Changing a nanobody against UPF0122 protein E7606_02690

The target is UPF0122 protein E7606_02690 from an Oscillospiraceae bacterium.

Target sequence: MFEKDVKELSLLLDFYGELLSERKQSVLALYYNEDFSLAEIADEIGISRQGARELIKKAEEELRHFEEKLGLVERFEEAKHRIATIRTLGEEKSLPRELTAEIEALAALFK

Starting nanobody, numbered sequentially along the chain: QVQLVESGGGLVQPGRSLRLSCAASGYDISNLVMAWYRQAPGKQRELVASIAGNGGGVYADSVKGRFTISRDNGKNTVYLQMNSLKPEDTAVYYCNVMGSNYWGQGTQVTVSS

All structures and binding outcomes here are computed predictions, and none has been measured.

Round 1. What do G56D in CDR2 and M98F in CDR3 do to the starting nanobody? Prediction: The pair ranks better and becomes the parent sequence. G56 only grazes target L70, whereas D56 lies against target K69, whose positive charge may suit an acid. F98 keeps methionine's contact with target L72 and trades target Y16 for F15. Either change could supply the gain.

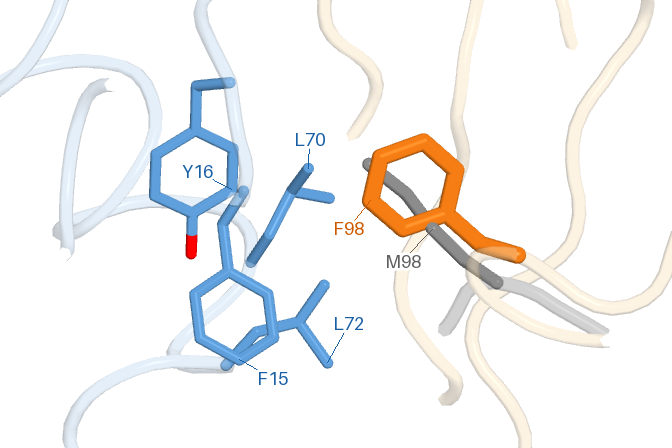
M98F near target F15, Y16, L70 and L72, with the old side chain gray, the new one orange and target residues blue. In every panel, a dashed line is a polar contact in that particular model; the description keeps to bonds found in a majority of the models.

Round 2. Is there room for an extra carbon at two valines, with V33I in CDR1 and V58I in CDR2? Prediction: Computed binding drops sharply, and no reliable complex emerges. In the parent, V33 meets target L70 and L72, while V58 nestles among target L19, F66, K69 and L70. Isoleucine is similarly hydrophobic, so shape may be the difficulty.

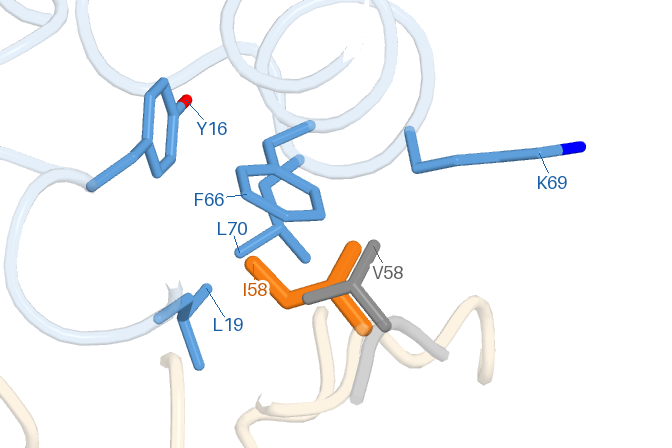
V58I among target Y16, L19, F66, K69 and L70.

Round 3. How does V33P fare with the CDR2 changes S50T and D56G? Prediction: The set ranks far worse, with no dependable binding geometry. Proline could distort the backbone beside the target's leucines, threonine adds a branch next to target L70, and glycine removes the side chain that meets target K69.

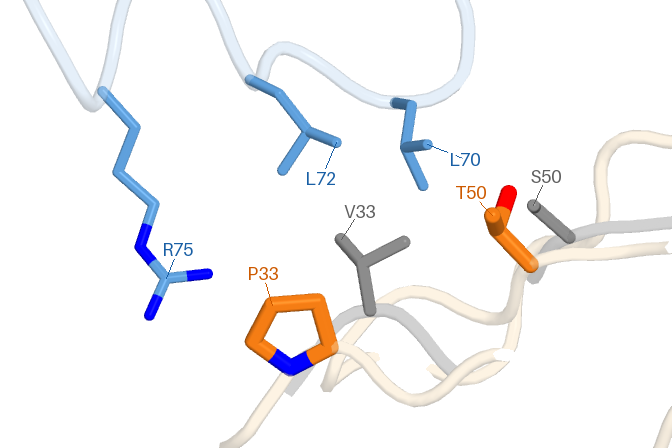
V33P and S50T near target L70, L72 and R75.

Round 4. What follows from I51L in CDR2 together with F98A? Prediction: The pair is strongly damaging and leaves the nanobody's placement uncertain. I51 has little contact with target L70, but F98 rests against target F15 and L72. Losing that ring is a plausible cause, though leucine could also disturb CDR2.

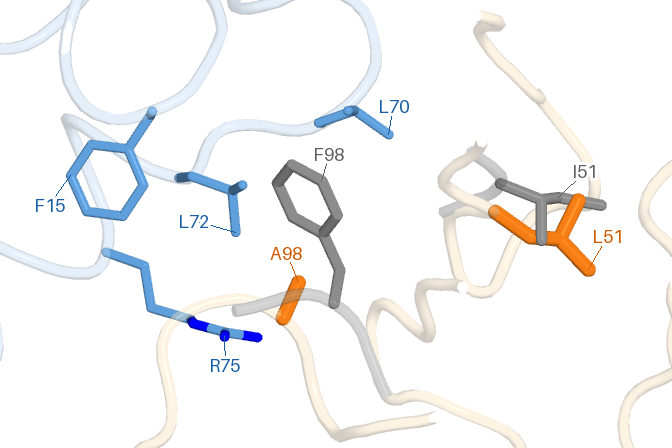
F98A and I51L near target F15, L70, L72 and R75.

Round 5. What about N31D in CDR1, with A52R and V58A in CDR2? Prediction: The design ranks much lower and has no convincing bound structure. The parent's hydrogen bond from N31 to target R75 uses the nanobody backbone, so it needs no acid. Arginine brings bulk and charge beside target L70, and alanine strips away much of V58's hydrophobic surface.

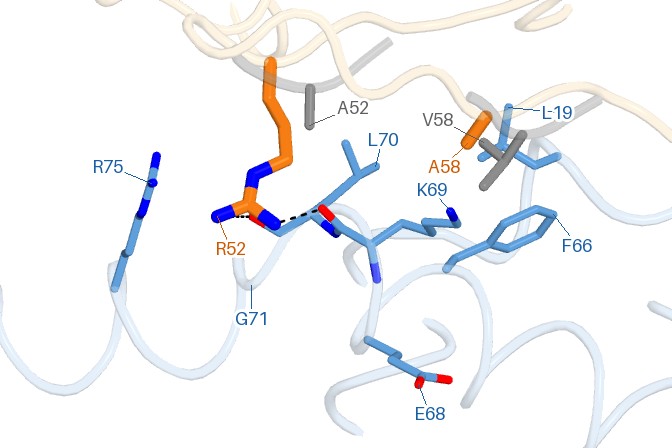
V58A and A52R near target L19, F66, K69, L70 and R75.

Round 6. How does the interface respond to N31Q plus F98Y and G99K in CDR3? Prediction: Computed binding goes up, and all three enter the parent sequence. Q31 keeps the backbone bond to target R75. Y98 still meets target L72 and now hydrogen-bonds to the backbone of target F15.

Where G99 had no lasting contact, K99 hydrogen-bonds to the backbone of target D14, lies against target F15 and forms a salt bridge with target E18. Nanobody framework residue Y37 also reaches that glutamate. These added contacts suggest that CDR3 drives the gain, although no change is isolated.

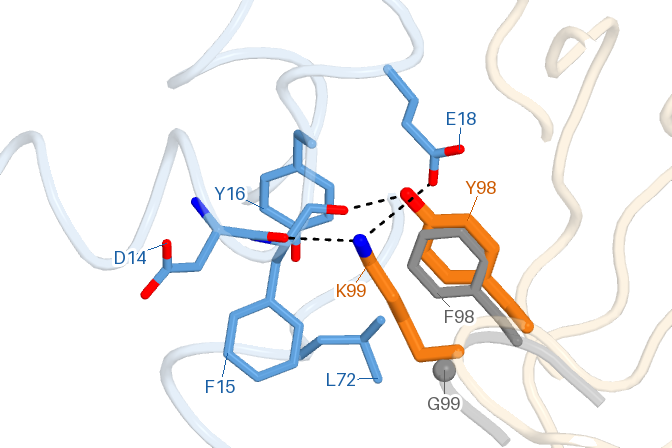
F98Y and G99K near target D14, F15, E18 and L72.

Round 7. What happens when Q31N restores asparagine and S50L replaces a serine? Prediction: The pair is advantageous and is carried forward. Position 31 keeps the same backbone bond. L50 meets target L70 as serine did, but with a larger, nonpolar surface, which plausibly explains the gain even though nanobody V33 loses touch with that leucine.

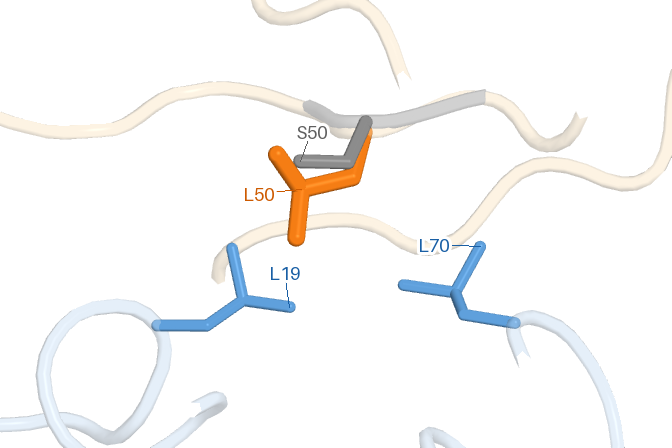
S50L near target L19 and L70.

Round 8. Can CDR2 take A52Y, V58I and Y59F together? Prediction: Computed binding falls steeply. Y52 leaves target L70 for R75, I58 adds target Y16 to valine's partners, and position 59 stays peripheral. Nanobody N31, Y37 and D56 lose contacts with target R75, E18 and K69, respectively, suggesting that the extra bulk shifts the interface.

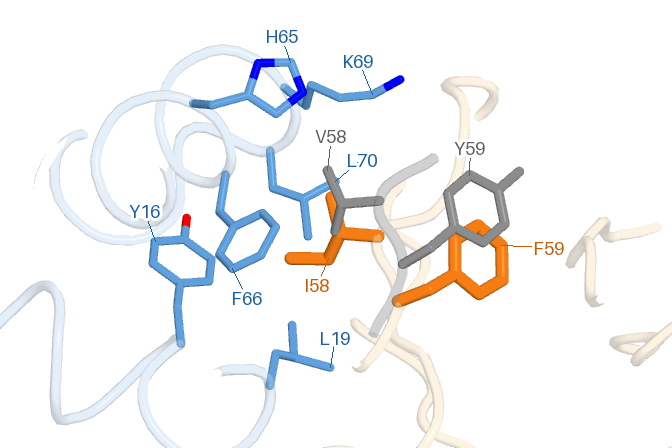
V58I and Y59F near target Y16, L19, F66, K69 and L70.

Round 9. Where does V33I with Y98N lead? Prediction: It ranks far below the parent. I33 keeps valine's contact with target L72, but the shorter N98 hardly reaches that leucine and lacks the bond to target F15. Nanobody A60 gains target L19, while Y37 loses target E18 and A52 loses target L70. The missing ring is the likelier culprit.

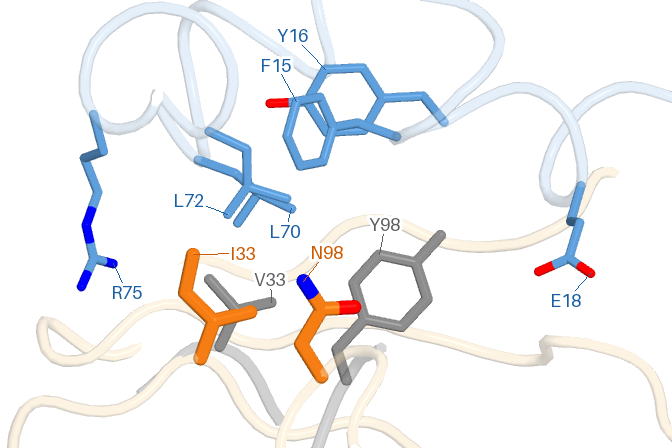
V33I and Y98N near target F15, E18, L70 and L72.

Round 10. What is the effect of D56S and V58Y? Prediction: They are heavily damaging. S56 lets go of target K69, and Y58 retains target F66, K69 and L70 but loses L19, which nanobody L50 now touches. Nanobody A52 parts from target L70, and framework D61 loses its salt bridge with target K24. The ring may fit poorly in valine's place.

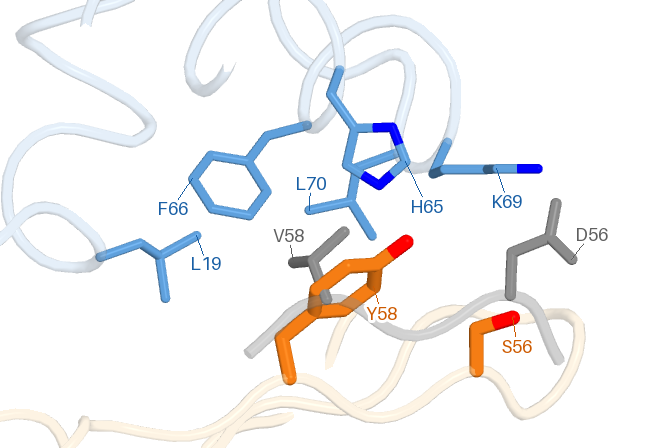
V58Y and D56S near target L19, F66, K69 and L70.

Round 11. What comes of trimming two side chains with N31G and Y98F? Prediction: The pair is tolerated, ranking about level, and the parent stays. G31 only brushes target R75. F98 keeps target L72 without the hydrogen bond to target F15, while nanobody L50 gains target L19. Neither lost hydrogen bond appears essential, so the ring at 98 probably matters more than its hydroxyl.

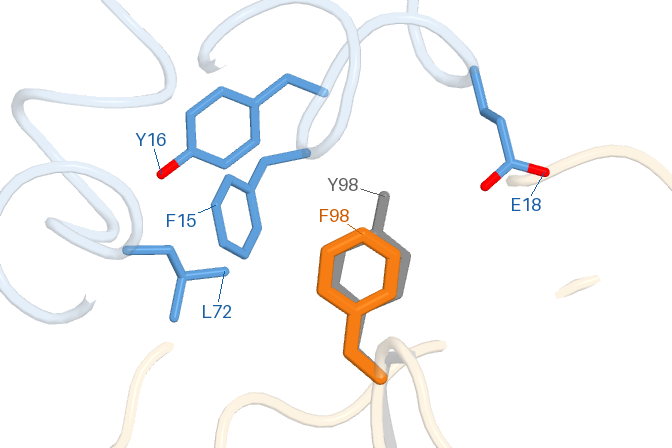
Y98F near target F15, Y16, E18 and L72.

Round 12. How do N31S and D56V compare with the parent? Prediction: They rank worse. S31 loses the bond to target R75, as glycine did without an overall penalty. V56 touches target K69 and L70 but has no charge to complement the lysine. Nanobody V33, A52 and K99 also lose packing against target L72, L70 and F15, respectively.

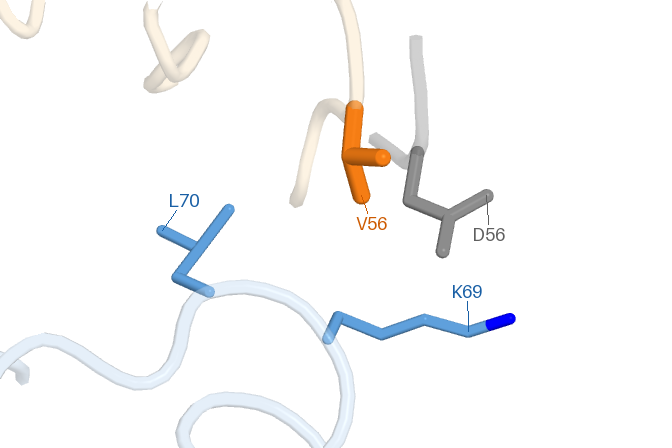
D56V beside target K69 and L70.

Round 13. What if CDR2 carries L50F, D56R and Y59L? Prediction: Computed binding goes down sharply, with no trustworthy arrangement of the partners. Phenylalanine may crowd target L70, and arginine puts a positive charge near target K69. Y59 only skims target L19 and F66 in the parent, so its part is unclear.

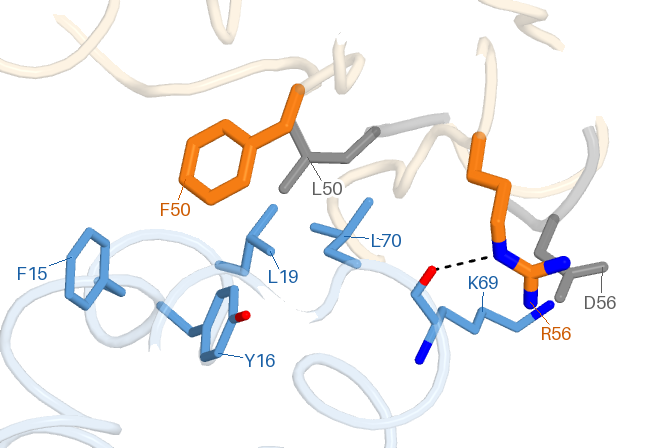
L50F and D56R near target L19, K69 and L70.

Round 14. Does the hydrophobic patch accept V33W, L50I and V58P? Prediction: The combination ranks far worse and yields no reliable complex. Tryptophan is much larger than the valine beside target L72, isoleucine moves the branch point beside target L70, and proline constrains the CDR2 backbone. Any of these could spoil the fit.

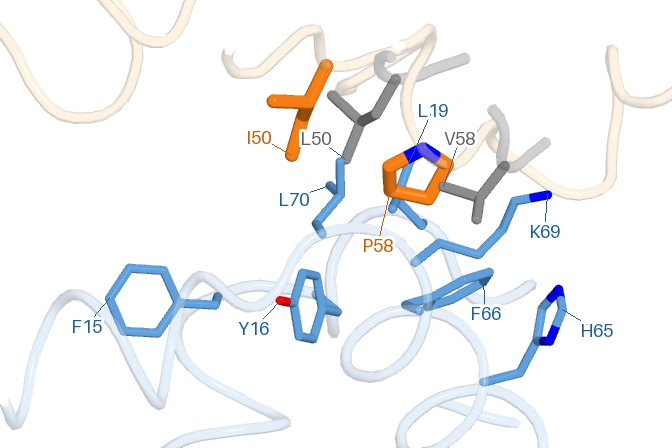
V58P and L50I near target L19, F66, K69 and L70.

Round 15. What do A52H, V58L and K99N bring? Prediction: They are severely damaging, and the bound geometry is unresolved. Histidine and leucine enlarge side chains that already reach target L70. Asparagine lacks the length and charge of K99, which in the parent contacts target D14 and F15.

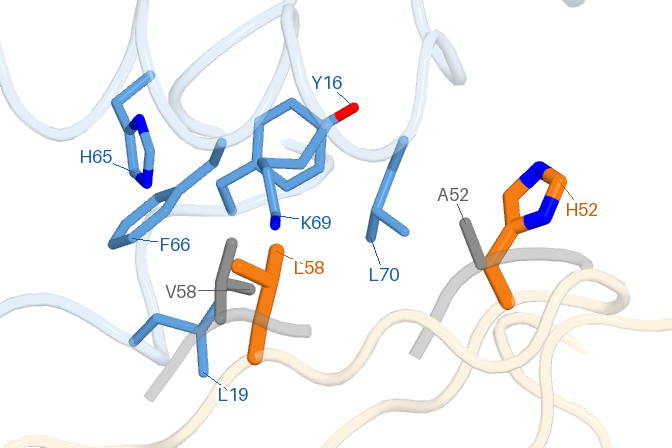
V58L and A52H near target L19, F66, K69 and L70.

Round 16. How do the charged replacements L50E and Y98R fare? Prediction: The design ranks much worse, without a credible docking position. The parent's L50 and Y98 cover target L70 and L72, respectively, and burying charges against those leucines is probably costly.

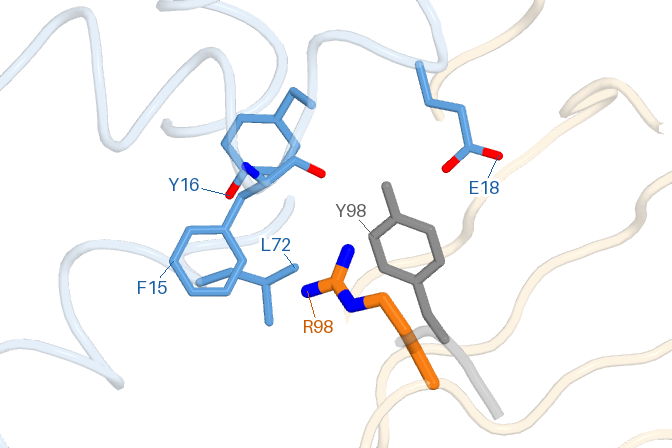
Y98R, overlaid on the earlier design's pose, near target F15, Y16, E18 and L72.

Round 17. What results from A52L with D56S? Prediction: Computed binding goes down. L52 reaches target L72 as well as L70, but S56 makes only glancing contact with target K69 and L70. Nanobody V33 loses target L72, N31 its bond to target R75, and D61 its salt bridge with target K24. Leucine may displace its neighbors, though losing the acid could also contribute.

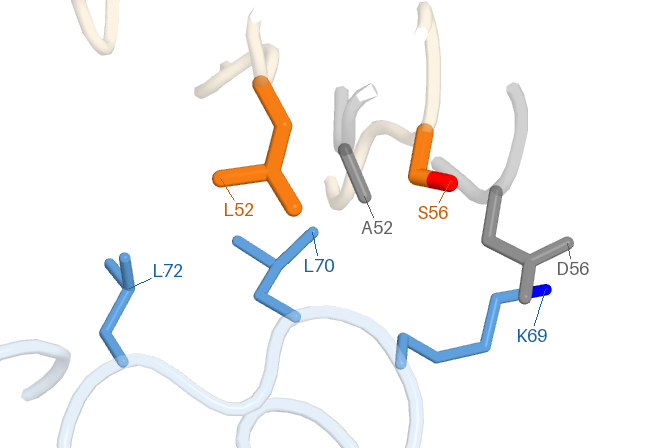
A52L and D56S near target K69, L70 and L72.

The best design overall comes from round 7. It carries S50L, G56D, M98Y and G99K, ranks far better than the start, and has a confidently predicted interface.

Final sequence: QVQLVESGGGLVQPGRSLRLSCAASGYDISNLVMAWYRQAPGKQRELVALIAGNGDGVYADSVKGRFTISRDNGKNTVYLQMNSLKPEDTAVYYCNVYKSNYWGQGTQVTVSS

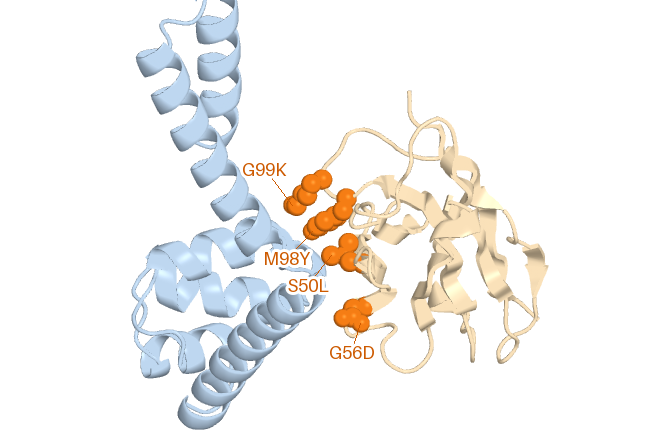
The final complex, with the target pale blue, the nanobody pale orange and side chains that differ from the start as orange spheres.

What does this target want from a binder? The predictions favor close hydrophobic cover of its helical residues L19, F66, L70 and L72. On the nanobody, that means compact V33, A52 and V58, leucine at 50, framework L47 against target E18 and L19, and an aromatic ring, tyrosine or phenylalanine, at 98.

Around that patch, they favor nanobody D56 beside target K69 and K99 reaching target D14 and F15. In the final model, framework Y37 hydrogen-bonds to target E18, while framework D61 and K64 form salt bridges with target K24 and E62, respectively, although D61 also sits near the like-charged E62. Nanobody position 31 appears more forgiving.

The predictions argue against enlarging nanobody positions 33 or 52, replacing V58 or D56, removing the ring at 98, or placing charges against the target's leucines. Because every round combines changes, these preferences for individual positions remain inferences.